The target is a PqqD family protein from Lentisphaerota.

Target sequence: MKLNPFVMMREEFDGTGIVFDPDRNKAISLNSTGVAVWKVLASGGTEADAIHAILAEFSDVTEAQAKQDVAKFFGVLREKGLLTDE

Starting minibinder: NLPEYEEVSLQDILNEIQNLLKNEKNFKLIVKKFGEKKIKESFKIFYEAQGKFEKLKKSGDYSEKELNEVKLKMRDSFLELLDILDEILKSQ

A model of the two together, with the target as the first chain:
Amino acid sequence: MKLNPFVMMREEFDGTGIVFDPDRNKAISLNSTGVAVWKVLASGGTEADAIHAILAEFSDVTEAQAKQDVAKFFGVLREKGLLTDE
Amino acid sequence: NLPEYEEVSLQDILNEIQNLLKNEKNFKLIVKKFGEKKIKESFKIFYEAQGKFEKLKKSGDYSEKELNEVKLKMRDSFLELLDILDEILKSQ
């Protein structure tokens, strides 16, 4: 899996993120959990790495919920053209 | 909770930065930090690149290299504008 190379995420001081997508001429706001997942993807991490990062950062999330949430988030990123299956 | 995302208007973000800069305290802060010239150039480069991107896409007459160069200018100048927003919000 690979992020679009022309897309860049900027983390704000409050822990949220702004993603600029020049192909769609849009910005995308991410919550702090989305930022955590994005950072894993940007560093070349796997879906398992993203799940692990959520579980490490958010104490009241079960493994089953984290798996479902990450899969759904990745599906949205693929739909938007931000993530490819390479 | 869930990783969440929300699409936002680029123009709304740019308008927010411009509105915040109408405040004299914010304007002086940003001029001192970045310089008035850089502020103007960041906006100018972004709008020019955005206009060129739209023109190229509408015409369909462009090389991959030409389109990618415009996208990088859009991205880099937008990130500079976010630096300005971030500095103002930090000062609040």

All structures and binding effects described here come from computation, and none from measurement.

## Mutant 1: L2Y+F46L

Our template, the best design so far, is initially the starting sequence. What does L2Y+F46L do to it?

Prediction: The effect is about neutral. In the binder's opening loop, tyrosine keeps leucine's contact with target D69 and its backbone hydrogen bond to target N31. In helix 3, the smaller L46 loses steady contact with target F20, a loss that seems tolerable in this pair. The template stays.

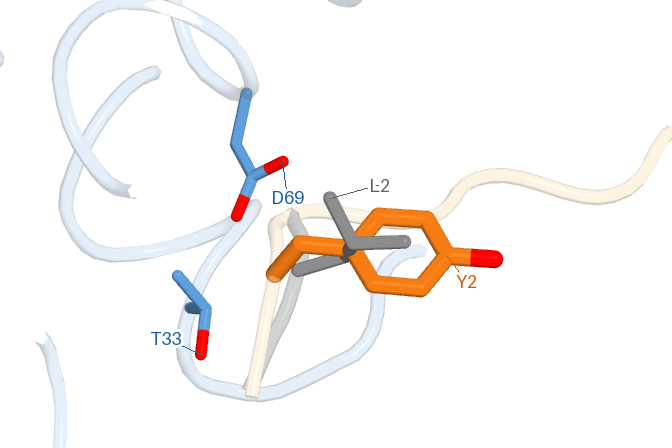
L2Y near target T33 and D69, with the old side chain gray, the new one orange and target residues blue. These views use one predicted model apiece and draw its polar contacts as dashes; a bond that most other predictions lack is treated as absent in the text.

## Mutant 2: E7Y+N68W

What happens when E7Y+N68W adds two aromatic side chains?

Prediction: The effect is negative. E7, on the binder's short strand, forms salt bridges with target R24 and K80. Tyrosine lies against target K26, I28 and K80 and hydrogen-bonds to K80, but carries no charge. In helix 4, W68 meets target F6 as asparagine does. The lost charge pairing is a plausible cause, though the edits are not tested separately.

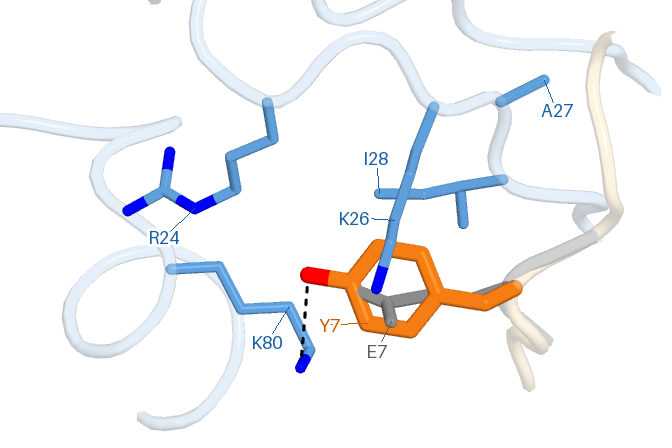
E7Y with target R24, K26, I28 and K80.

## Mutant 3: L2F+E4A

How does the opening loop respond to L2F+E4A?

Prediction: This pair is roughly neutral and is not kept. Binder position 2 still touches target D69, and both edited positions retain their hydrogen bonds to target N31. Those bonds use the binder's backbone, which may be why the side chains can change with so little consequence.

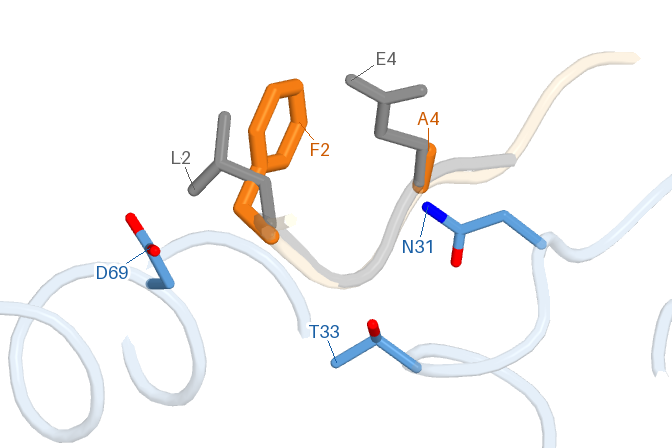
L2F and E4A beside target N31, T33 and D69.

## Mutant 4: E6L+R75L

What if leucines replace two charged residues, in E6L+R75L?

Prediction: The effect is negligible, so the template stands. Binder position 6 pairs backbone to backbone with target S29, which leucine also does. In helix 4, L75 rests against target M8 and F20 just as arginine does, suggesting that this position supplies mainly nonpolar contact in the current template.

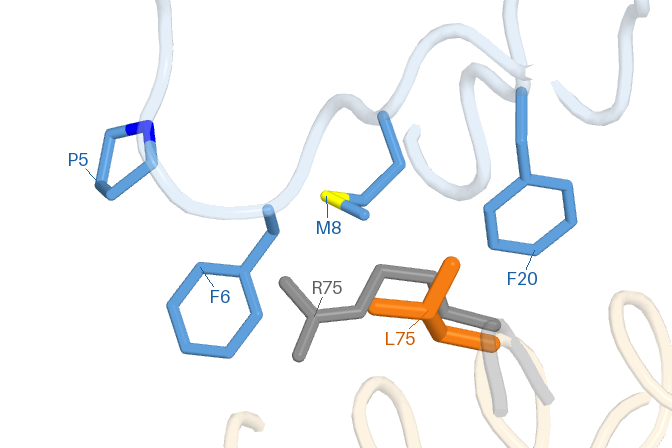
R75L near target F6, M8 and F20.

## Mutant 5: E7L+M74E

E7L+M74E removes a glutamate from the strand and adds one to helix 4. How does it fare?

Prediction: The effect comes out negative. Binder L7 gives up the salt bridges to target R24 and K80 and only grazes the surface. Binder E74 puts a charge against nonpolar target F20 and P22, where shedding water is probably costly. Either edit could be responsible.

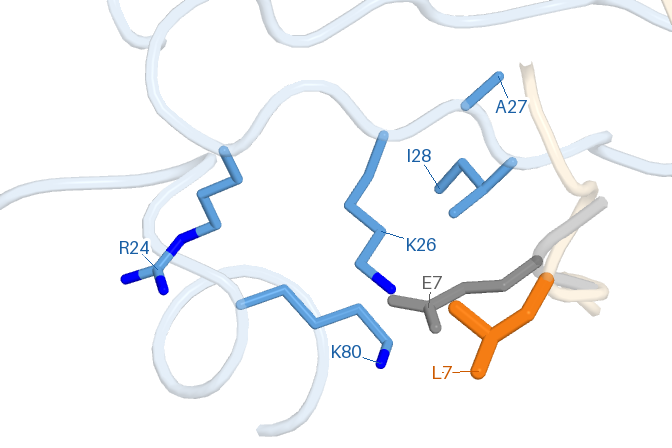
E7L with target R24, A27, I28 and K80.

## Mutant 6: N1S+D86F

What comes of editing near both ends of the chain with N1S+D86F?

Prediction: The effect is strongly positive. In helix 4, D86 sits close to target E12, where the like charges should repel. Phenylalanine removes that charge and lays its ring against target R10, E11, E12 and I18. Even charged residues have carbon-rich stems that a ring can cover.

Binder S1 keeps the backbone hydrogen bond to target T33 and adds one from its side chain. Both edits may contribute, and both enter the template.

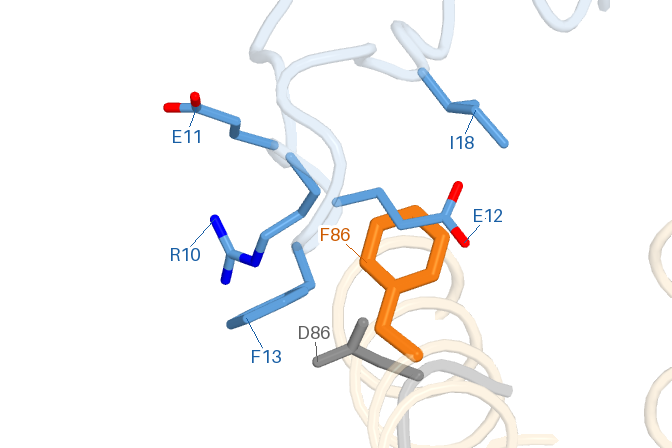
D86F among target R10, E11, E12, F13 and I18.

## Mutant 7: L2N+D83W

How does the new template take L2N+D83W?

Prediction: The pair has a negative effect. Binder N2 keeps leucine's contacts with target N31 and D69. In helix 4, tryptophan still touches target R10 but cannot replace the salt bridge that D83 makes with it. That is the most visible loss, although a cost from the more polar N2 cannot be excluded.

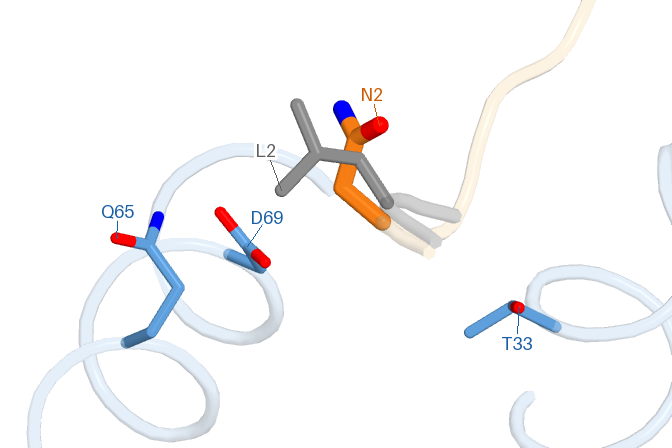
L2N near target T33, Q65 and D69.

## Mutant 8: F46M+R75M

What do two flexible methionines do in F46M+R75M?

Prediction: Their effect is strongly negative. In this template, binder R75 hydrogen-bonds to the backbone of target P5. Methionine preserves contact with target F6 and M8 but cannot donate that bond. Binder M46 still reaches target F20, now without an aromatic ring. Both changes may matter, but the contacts do not fully explain so large a drop.

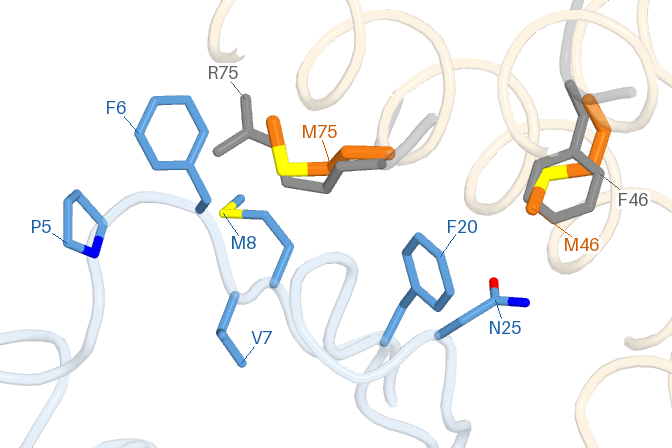
F46M and R75M with target P5, F6, M8 and F20.

## Mutant 9: E6A+R75Q

And what about E6A+R75Q, which keeps binder position 75 polar?

Prediction: Here the effect is negative. Binder A6 maintains the backbone pairing with target S29. Q75 still touches target M8, but hydrogen-bonds to the backbone of target F6 instead of P5 and no longer nestles against F6. The shorter side chain may fit this site less well.

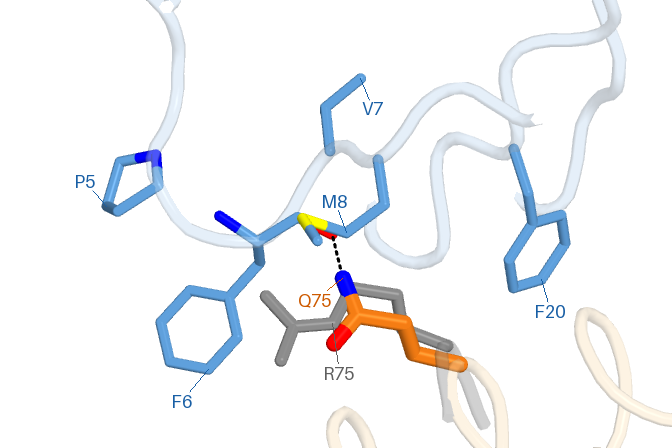
R75Q beside target P5, F6, V7 and M8.

## Mutant 10: L82I+F86L

L82I+F86L keeps two helix 4 positions hydrophobic. What is the result?

Prediction: The result is negative. Binder I82 retains leucine's partners, target R10 and I18. Binder L86, however, reaches only target E12, whereas phenylalanine also covers R10, E11 and I18. This suggests that the patch needs a broad side chain as well as a nonpolar one.

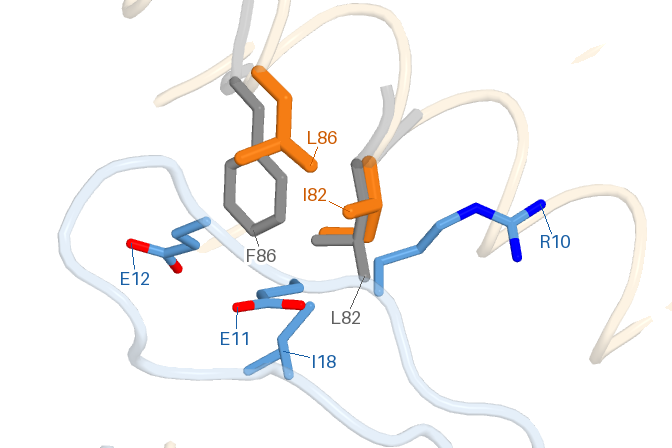
L82I and F86L against target R10, E11, E12 and I18.

## Mutant 11: P3Y+R75W

What follows from the extra bulk of P3Y+R75W?

Prediction: A negative effect follows. In the opening loop, Y3 meets the same target residues as proline: T33, D69 and F73. Binder W75 lies along target M8, M9, R10 and F20, giving up the F6 contact and the hydrogen bond to P5. Binder S1 also loses its backbone bond to target T33. The new contacts apparently do not repay these losses.

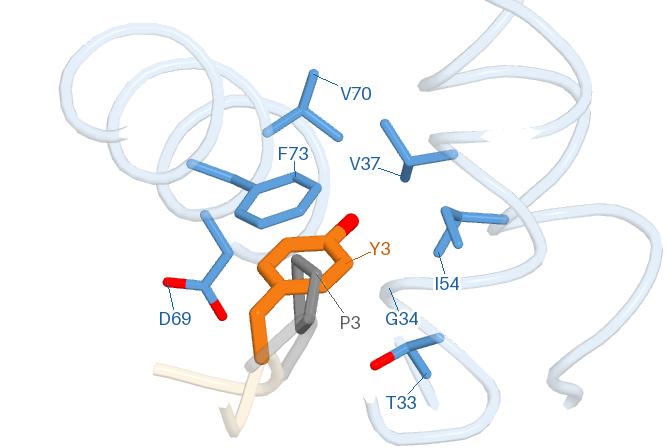
P3Y near target T33, V37, D69 and F73.

## Mutant 12: P3N+E4I

What happens when neighboring loop residues change together, in P3N+E4I?

Prediction: The net effect is about neutral. Binder N3 makes a backbone hydrogen bond to target N31 but gives up proline's contacts with target T33, D69 and F73. Binder I4 takes these over and adds target G34. One nonpolar residue seems to stand in for another, and the template is unchanged.

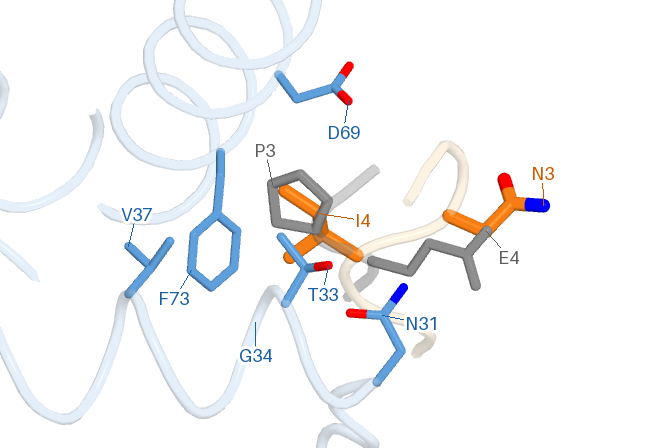
P3N and E4I with target N31, T33, G34, D69 and F73.

## Mutant 13: L2N+F86D

How does L2N+F86D, which returns aspartate to helix 4, compare with the template?

Prediction: Its effect is strongly negative. Binder N2 holds the same contacts as leucine. Binder D86 forms a salt bridge with target R10, but the ring's broad contact is gone and a like charge again sits near target E12. With S1 still present, this points toward position 86 as important in mutant 6, though L2N prevents a clean test.

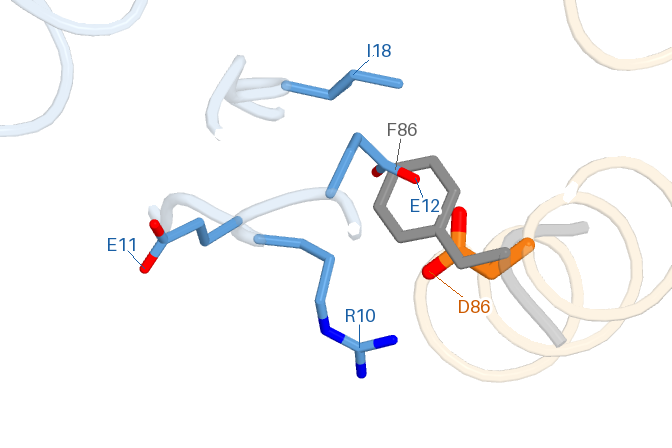
F86D beside target R10, E11, E12 and I18.

## Mutant 14: K71S+F86Y

What does helix 4 make of two hydroxyl groups, in K71S+F86Y?

Prediction: The effect is large and negative. Binder K71 lies against target F6, P22 and D23 and forms a salt bridge with D23, while the short serine only brushes P22. Binder Y86 contacts target E12 and F13, leaving R10, E11 and I18. Both sites are disturbed, so neither edit can take the blame alone.

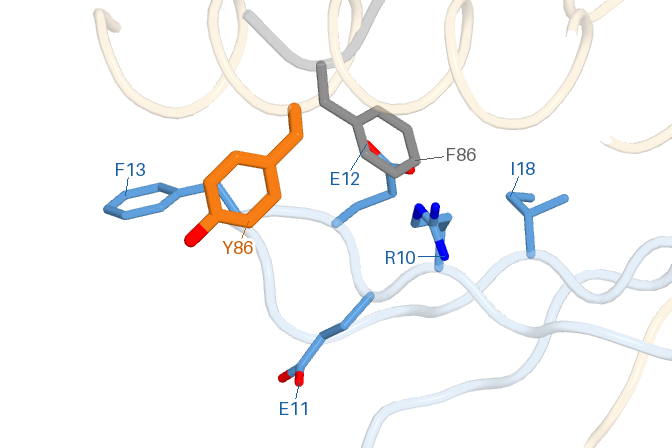
F86Y among target R10, E11, E12, F13 and I18.

## Mutant 15: P3N+E4Y

What if the opening loop receives P3N+E4Y?

Prediction: The effect is positive. Binder N3 again trades proline's contacts for a backbone hydrogen bond to target N31. Y4 keeps its own backbone pairing with N31 and settles against target T33, G34, V37, D69, V70 and F73, all in helices.

Mutant 12 differs only in having isoleucine at position 4, so the advantage over it belongs to tyrosine, probably because the longer ring reaches nonpolar V37 and V70. Both edits join the template.

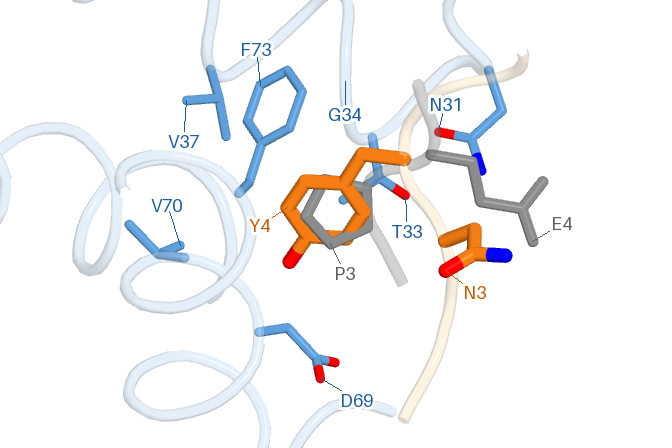
P3N and E4Y with target N31, T33, V37, V70 and F73.

## Mutant 16: V8M+F53M

How does this template respond to V8M+F53M?

Prediction: The effect is close to neutral, and neither edit is kept. Just past the strand, the binder's M8 preserves the backbone pairing with target A27 and adds contacts with target I18 and S29. In helix 3, M53 only skims target P22 and D23, where phenylalanine rests on D23. A small gain may offset a small loss.

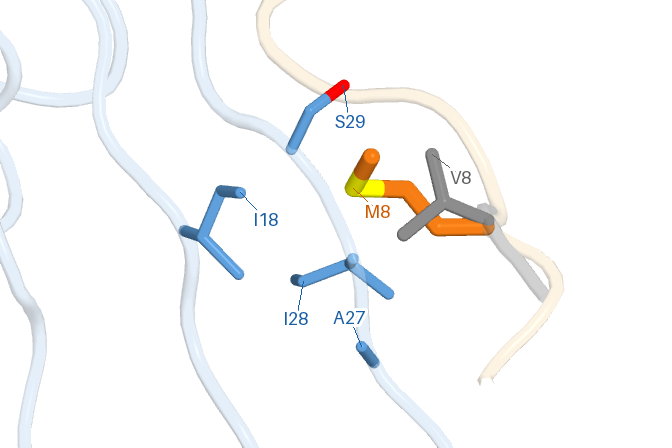
V8M near target I18, A27, I28 and S29.

## Mutant 17: F53R+L79G

F53R+L79G adds a charge to helix 3 and removes a side chain from helix 4. What is the effect?

Prediction: It is positive, and both edits are kept. Binder R53 hydrogen-bonds to the backbone of target P22 and D23, and its positive charge should suit the acidic D23. Binder G79 loses most of leucine's contact with target M8 and R10, while binder L82 gains contact with that methionine. The new hydrogen bonds are a plausible explanation, but no mutant isolates either edit.

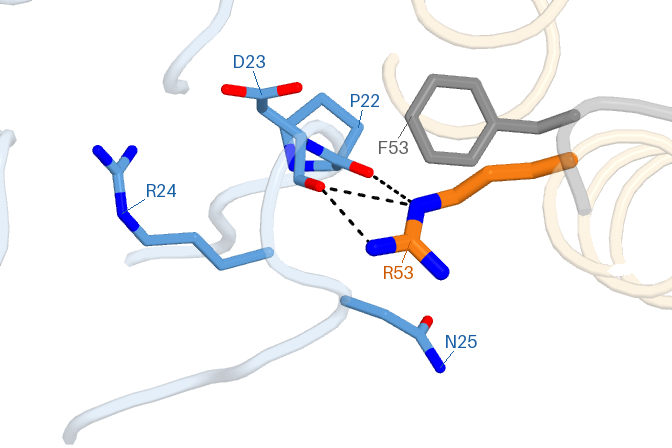
F53R beside target P22, D23, R24 and N25.

## The final template

Mutant 17 is the best design overall. It carries N1S+P3N+E4Y+F53R+L79G+D86F, whose predicted effect relative to the start is strongly positive, and its interface is modelled with confidence.

Final sequence: SLNYYEEVSLQDILNEIQNLLKNEKNFKLIVKKFGEKKIKESFKIFYEAQGKREKLKKSGDYSEKELNEVKLKMRDSFGELLDILFEILKSQ

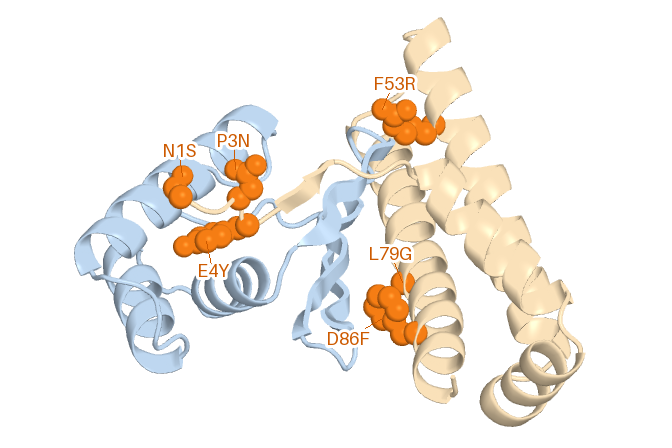
The final complex, with the target pale blue, the binder pale orange and side chains that differ from the start as orange spheres.

## What this target wants

The predictions favor an aromatic residue near each end of the binder: tyrosine at position 4, reaching target V37, V70 and F73, and phenylalanine at position 86, covering target R10, E11, E12 and I18. Isoleucine does less at position 4, and mutants that replace F86 with leucine, tyrosine or aspartate all fall behind.

Binder positions 4, 6 and 8 pair their backbones with target N31, S29 and A27, and some side-chain changes appear tolerated at positions 2, 6 and 8. Nonpolar binder residues L10, F46, M74 and F78 gather around target F20.

Elsewhere, the predictions favor matched charges and hydrogen bonds: binder E7 with target K80, binder K71 with target D23, binder D83 with target R10, and binder R53 with the backbone of target P22 and D23. Arginine is the safer choice at binder position 75, although leucine is tolerated in the starting design.

Because the edits come in pairs, most of these preferences remain inferences. Taken together, the predictions argue against removing those salt bridges, or placing an acidic side chain beside target E12 or against target F20.